# Designing a minibinder against an AraC family transcriptional regulator

The target is an AraC family transcriptional regulator from Gammaproteobacteria.

Target sequence: MILRTQPRKELPVSRKIVILVFEDAILSSTAAPIDIFSRSNEILHANQMPNGFDVVLLAPTPNTVALGPHSLFNCTLGLNDLPPEPAGHKHTLILIPAYAGHWDDVLEKNRAILPWLKAHYHCGTEIASLCTGSYFLAEAGLLDNQECTSHWASVDDLRTRYPSIKVQPDAVVTDNAGIYTGGGAFSSLNLILYLVEKFCGYQIGIQVAKTFSIHRDHINQAHFAIFNGLSGHGDTLILKAQAFIEDNFASNPSVEDVAEKVNMSKRNFIRRFKQAVNQTPTEYMQRVKIEAAKKSLELSQKNIQTVLNDVGYTDTKTFRDTFKRITGITPQEYRRKYAR

Starting binder: MSEEARRRVREHKRELRLAVEDLREYVRRGGSNPERLRNNFAEIREFIYLILYYLGNEEAERLAREMSRAVEEGDFERAGEAAERAYEILRRL

Modelled complex:
């Protein structure tokens, strides 16, 4: 009997998009992501798909921020309201708008953002920068020896200030190990569309691009402008572990066996799994076994002993107690209610 | 620094110690799988930066960057030396 767990098929596609709203941020660079991610959610809803993006505005300290003379952004969250957390099942992207003015002045006002970005990145949070927003990533040391793009007027200054960065002014988008950079002006809209396509699929990406009248040619080319930075995210390793458990639960693999399969220490594996799944690996395996038992009870006439043996139990009392704890009723009651 | 921040720092220091101990044990047992080592160093780096967020330390951060460079180059012995030195600094803060 083959079990597919409901959690993976029904996991929300929702991702938190944290947009930094700092005093020197450019209005259009801050507002455009809000509009595009919001419209993407509407398009997803119209296609009866789960919500894609939870957009959150964050200022360095909670405040109402003026971006030019004609706009106010109400930011109820500051850096301390979203501290970096140990890696796990985070689906968070921090987005850094372009700044106006001179970098030295912007940096002095916003220096507190740097340690926050560093810690978030090293804990698995993804970070995207629009246009001159790449200066924050450069100053945080997150672009050292990496390729990036930025506003075309910034290329010489970036190279002078940060000589280890491989600035690629012709790239529309760069995507490397959870760091995304986009070029200036209209090119930064291509980064947002790239993210929509990456997270929601090609069809949603096309619909969003059409809604905003953005030409897809640069986006298609950007898919091939990938820099070598072969670091796996922790979520990918935990998804691999879940798949292994789902395919092998009846053989009762140990937690150590699963950790070794994904190349992690047992301790780190248990920590990351619990953060990603909100269950220990042992708890998850029990639920996978019980889901397989439920299907066997629904679809077959096997006696209860055969059902529990097929899913990897040997003790009838343990199976019954676990089944009742998870489902609320006994296996016999379950069959009576739900058998075909 | 708030009580919550102090609690988080204590937790991160504990996790850093455990990650370094995992590395020591893996190496002591003759472990040499590059992916296993890279994931161990990634965890060490994670907790170094979580501690640095609250406490800051230029030398510990320099060592974390050296560790990362060594990992990228496949020089896991140099990466281990940098990790140990960073850990010694951070545990005393």

All structures and binding effects described here are computed, and none has been measured.

## Helix 2 and the target's proline-rich loop

The first candidate combines R29->S in binder helix 1 with F47->Y in helix 2, and when both are introduced into the starting design, predicted binding improves. Position 29 has no lasting contact with the target as either arginine or serine. F47 lies against the target's P86 and R271, while Y47, which adds a hydroxyl to the ring, keeps only P86. These contacts don't explain the gain, and since the substitutions arrive together, neither can take the credit. Both carry forward into the parent sequence, meaning the best design so far, on which each new candidate is built.

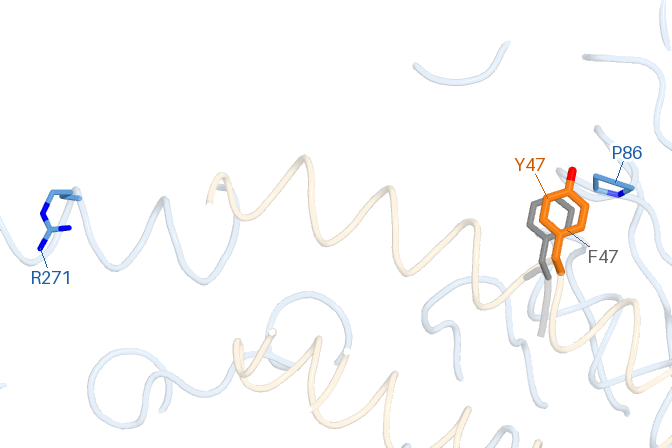
The F47->Y site with target P86 and R271, showing the old side chain in gray, the new one in orange and target residues in blue. Only one of the repeated predictions is pictured each time, with dashes for its possible hydrogen bonds; the discussion ignores those that don't recur across predictions.

The Y49->S variant is predicted to be a much weaker binder than the parent sequence. In helix 2, Y49 rests against K118 and H122 on a target helix, and with serine there the binder no longer has a reliable placement. An aromatic ring offers a broad surface to a lysine's hydrocarbon stem and a histidine's ring, and serine is probably far too small to replace it. Y49 stays.

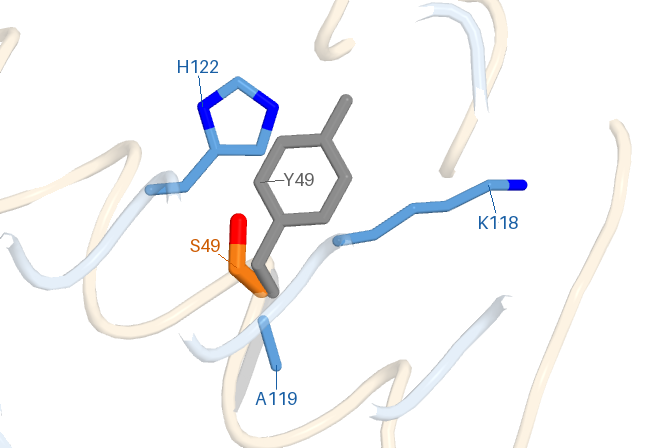
Y49->S laid onto the earlier design's pose, with target K118, A119 and H122.

With R8->K in place, the binder appears to match the parent sequence in predicted binding. R8, in helix 1, forms a salt bridge with the target's E85 and touches P83. Lysine keeps the salt bridge but gives up P83, and elsewhere the binder's R65 no longer sits close to the like charge of target K118. The even result suggests that either positive side chain can serve E85. The parent sequence keeps R8.

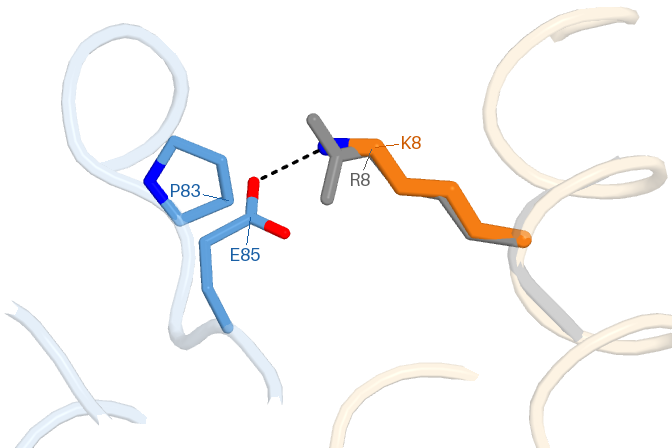
R8->K beside target P83 and E85, with the old binder laid onto the new pose.

## Aromatic positions along helix 2

When Y49->W is introduced into the parent sequence, predicted binding is essentially unchanged. Tryptophan covers the same target residues as tyrosine, K118 and H122. Elsewhere, binder R45 gains a hydrogen bond to the backbone of target H122, while binder H12 loses touch with target P86. Read alongside the serine result, this suggests that a large, flat ring matters more here than tyrosine's hydroxyl. The extra bulk brings no clear benefit, so Y49 remains.

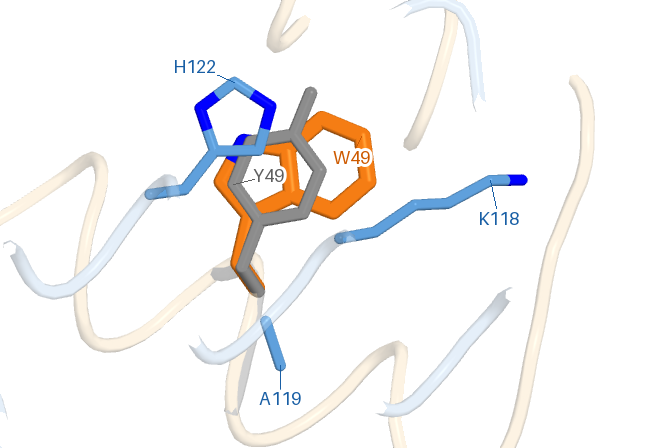
Y49->W with target K118, A119 and H122, the old binder laid onto the new pose.

The Y54->M variant comes out of the prediction as a weaker binder than the parent sequence. Y54 only grazes the target's P83, and methionine makes no persistent contact at all. So small a difference in contacts doesn't readily account for the drop. The ring may shield the edge of the interface or support the binder's own fold, though neither is demonstrated. Y54 is retained.

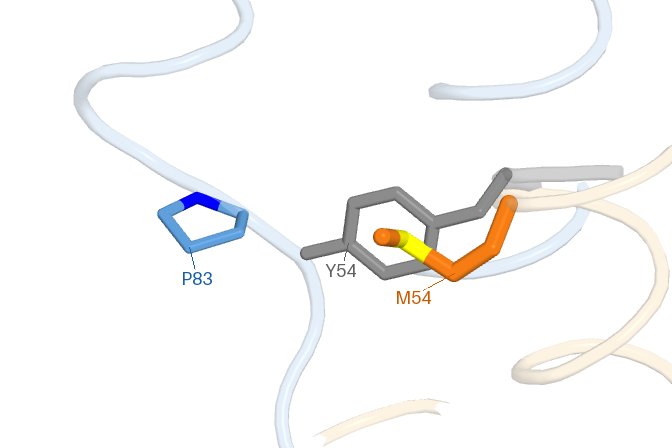
Y54->M next to target P83.

## The surface around target P86, H122 and C123

With E46->K in place, the binder is expected to outbind the parent sequence. E46, in helix 2, hydrogen-bonds to the backbone of target A87 and touches C123. Lysine bonds to the backbone of P86 instead and lies along P86, H122 and C123, spanning the target's loop and the neighboring helix. Binder Y53 also gains a hydrogen bond to target N80, while binder L50 loses contact with E85.

Lysine plausibly suits this spot because its long hydrocarbon stem can cover the surface while its amino group donates a hydrogen bond to a backbone carbonyl. K46 joins the parent sequence.

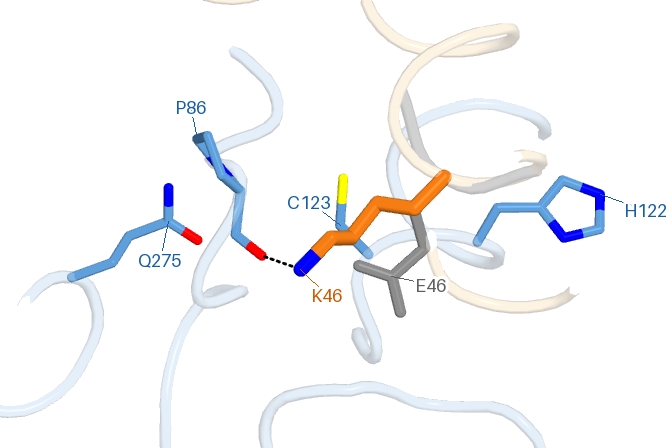
E46->K among target P86, H122, C123 and Q275, with the old binder laid onto the new pose.

When L50->E is introduced, predicted binding is greatly weakened. L50 sits one helical turn from position 46 and nestles against the target's P84, P86 and C123, a largely nonpolar patch. The glutamate variant has no dependable binding position. The likely cost is burying a carboxylate against prolines and a cysteine, which offer little to replace the water it loses. Target E85 nearby may add repulsion. L50 stays.

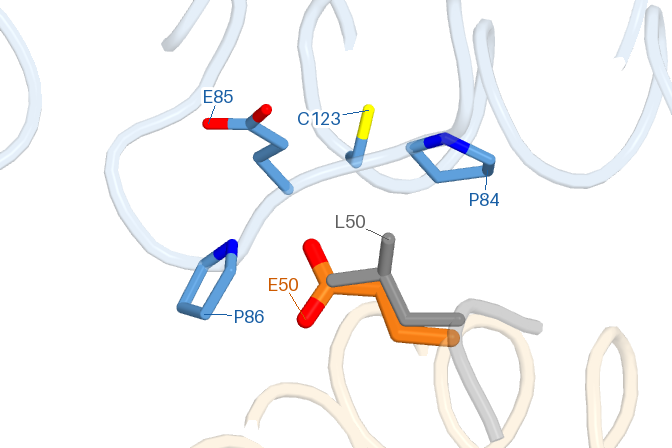
L50->E with target P84, E85, P86 and C123.

The K46->I variant is modelled as a far weaker binder than the parent sequence. Where lysine reaches P86, H122 and C123, isoleucine leaves the complex without a well-defined arrangement. Nonpolar surface alone is apparently not enough. Isoleucine branches close to the backbone and has no side-chain group for hydrogen bonding, whereas both lysine and the earlier glutamate are flexible and reach the loop's backbone with a polar tip. K46 is kept.

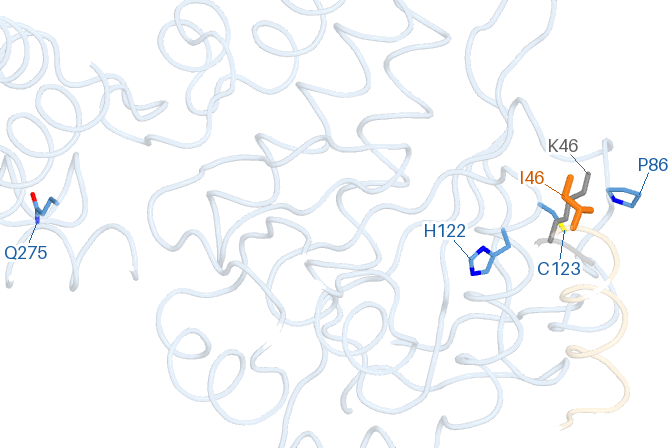
K46->I with target P86, H122, C123 and Q275.

## The target helix carrying K118 and H122

With Y49->L in place, the binder is predicted to fall far short of the parent sequence. Tyrosine's seat against K118 and H122 gives way to an uncertain placement of the whole binder, as it does with serine. Leucine is sizeable and hydrophobic, so this candidate sharpens the lesson. Tyrosine and tryptophan hold the position while serine and leucine don't, which points to a need for the reach and flat face of an aromatic ring. Y49 remains.

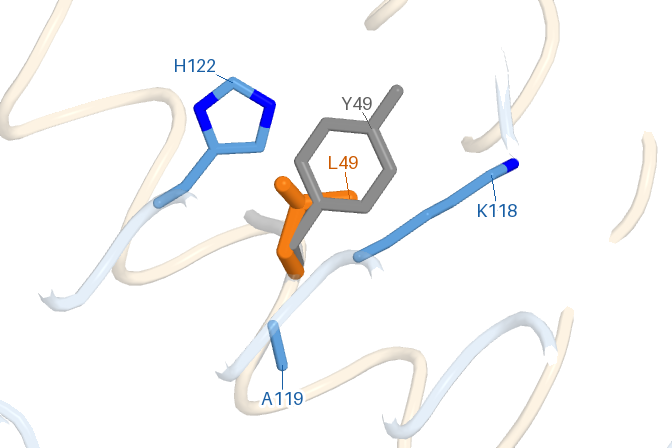
Y49->L with target K118, A119 and H122.

## Helix 1 and the edges of the interface

When L18->Y is introduced into the parent sequence, computed binding stays about the same. L18, in helix 1, has no consistent target contact in the parent sequence, and the longer tyrosine reaches the target's R271. Aromatic rings often pair well with arginine, but this contact may be too peripheral to matter. An added contact doesn't guarantee a better design, and L18 is retained.

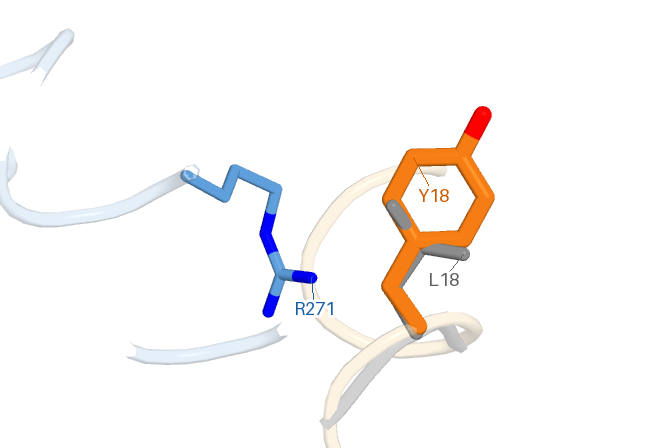
L18->Y beside target R271.

The H12->F variant is a stronger predicted binder than the parent sequence. Both side chains lean from helix 1 onto the target's P86, and with phenylalanine present, binder R8 gains a hydrogen bond to the backbone of target P84. Proline rings stack well against aromatic faces, and phenylalanine is less polar than histidine, so it probably costs less to bury here. The new R8 bond may contribute too. F12 carries forward.

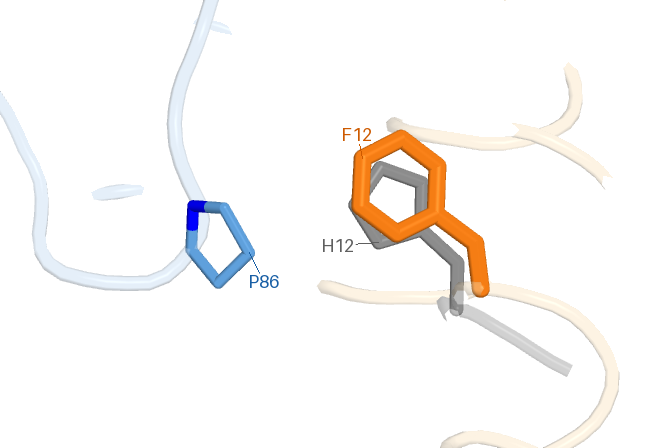
H12->F against target P86.

With A42->K in place, the binder appears in the prediction to outbind the parent sequence. Position 42 lies in helix 2, one turn before K46, and neither alanine nor lysine makes a sustained contact with the target. The contacts therefore leave this gain unexplained. Longer-range electrostatics or an effect on the binder's own helix are possibilities only. K42 becomes part of the parent sequence.

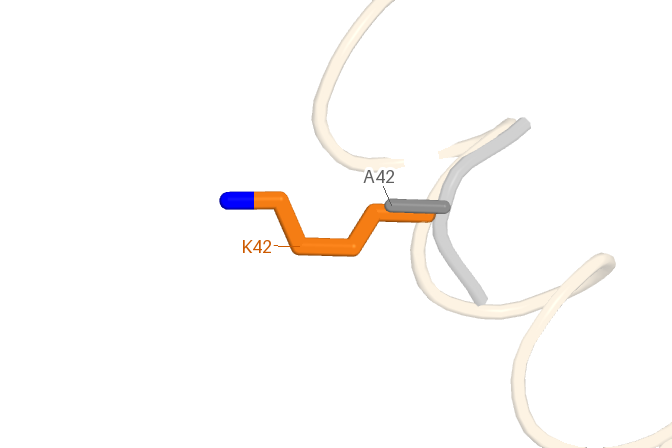
A42->K, with no target residue close enough to be drawn.

## Where helix 2 meets the loop and C123

When L50->N is introduced into the parent sequence, predicted binding drops sharply. Leucine touches target P84, P86 and C123, but asparagine keeps only P86, and the binder shifts on the target. Binder K46 no longer lies against P86, while R8 picks up P83. Asparagine is close to leucine in size and is uncharged, so the earlier glutamate result probably reflects more than charge: this patch seems to disfavor polar side chains. L50 stays.

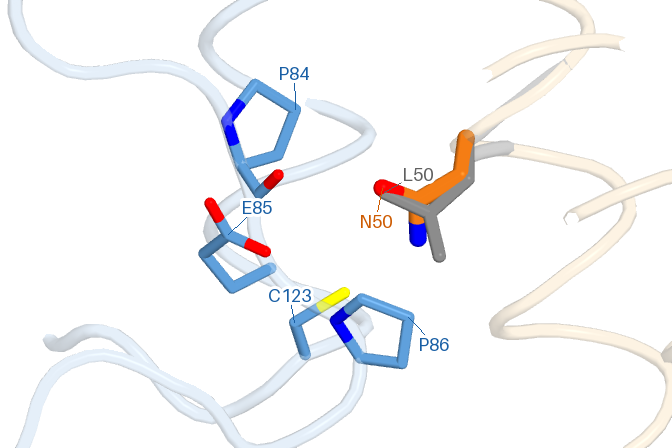
L50->N with target P84, E85, P86 and C123, the old binder laid onto the new pose.

The K46->E variant, which restores the starting residue, is expected to be a weaker binder than the parent sequence. Glutamate returns to its hydrogen bond with the A87 backbone and keeps C123, but gives up lysine's contacts with P86 and H122. Binder Y53 loses its hydrogen bond to N80, and binder R65 loses one to the backbone of A140. New contacts from R8 to P83, L50 to E85 and Y53 to A119 apparently don't compensate. The preference for lysine thus holds with F12 and K42 present, and K46 is kept.

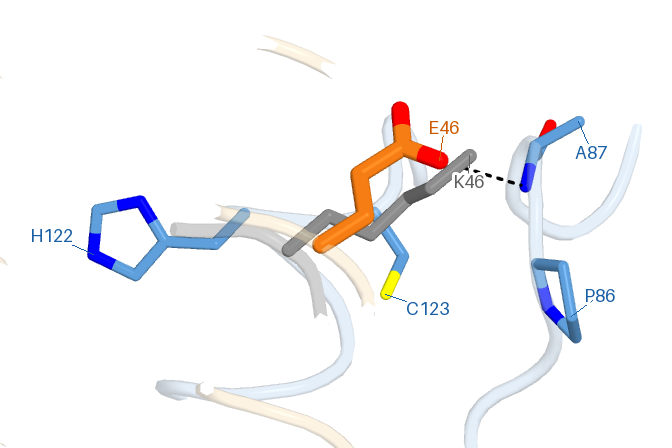
K46->E with target P86, A87, H122 and C123.

With A19->V and K46->E together, the binder is predicted to underperform the parent sequence. Position 19, in helix 1, has no regular target contact as alanine or valine. E46 touches only C123 this time, without the backbone hydrogen bond, and the changes elsewhere repeat those of the previous candidate. Because K46->E is unfavorable alone, it is the likely cause. Valine doesn't rescue it, but its own effect is not isolated. Neither substitution is adopted.

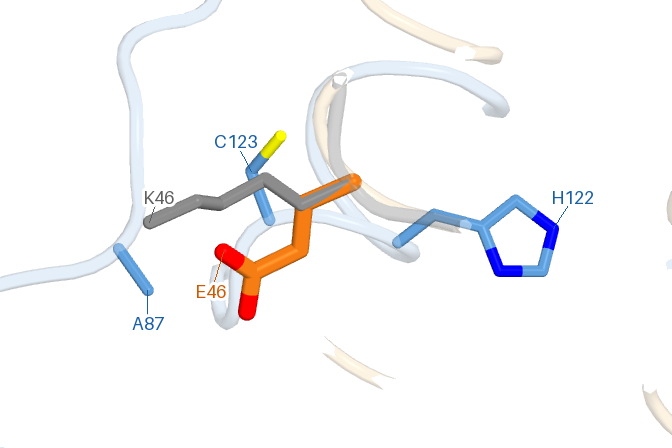
K46->E with target A87, H122 and C123, the old binder laid onto the new pose.

## The complete interface

The best design overall is the one reached with A42->K, which also carries H12->F, R29->S, E46->K and F47->Y. It is predicted to bind far better than the starting design, and its interface is modelled with confidence.

Final binder: MSEEARRRVREFKRELRLAVEDLREYVRSGGSNPERLRNNFKEIRKYIYLILYYLGNEEAERLAREMSRAVEEGDFERAGEAAERAYEILRRL

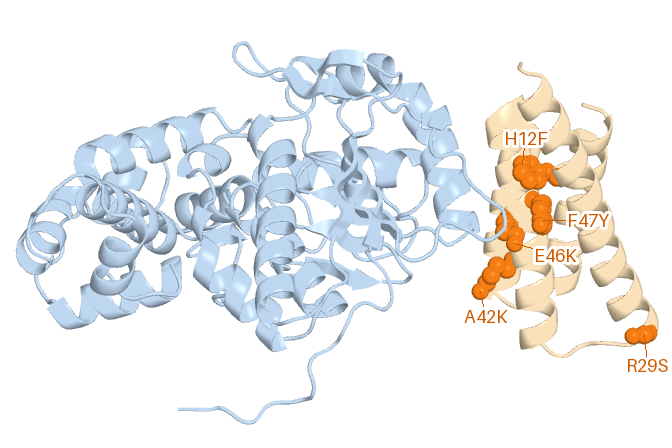
The whole final complex, with the target in pale blue, the binder in pale orange and the side chains that differ from the start as orange spheres.

## What this target wants from a binder

The predictions favor a binder that covers the target's P84 to P86 loop and the adjacent helix from P115 to C123. The starting design's contacts with the target stretch from N263 to R271 are absent from the final model.

Binder positions 46, 49 and 50 in helix 2 appear to carry the interface. Position 46 does best with lysine, which is long, flexible and able to bond to the P86 backbone. Position 49 needs an aromatic ring, tyrosine or tryptophan, against K118 and H122. Position 50 favors nonpolar leucine against P84, P86 and C123.

Around that core, the models favor phenylalanine at 12, which flanks target P86 along with Y47, and accept arginine or lysine at 8 opposite E85. Binder R45 bonds to H122, E61 pairs with K118, R65 bonds to the A140 backbone, and Y53 bonds to N80 while covering P84, P115 and W116, though none of these binder positions is varied here. K42 and Y54 are also favored, for reasons the contacts leave unclear.

The largest predicted losses come from polar side chains at 50, serine or leucine at 49, and isoleucine at 46. Glutamate at 46 and methionine at 54 cost less, but the predictions favor avoiding them too.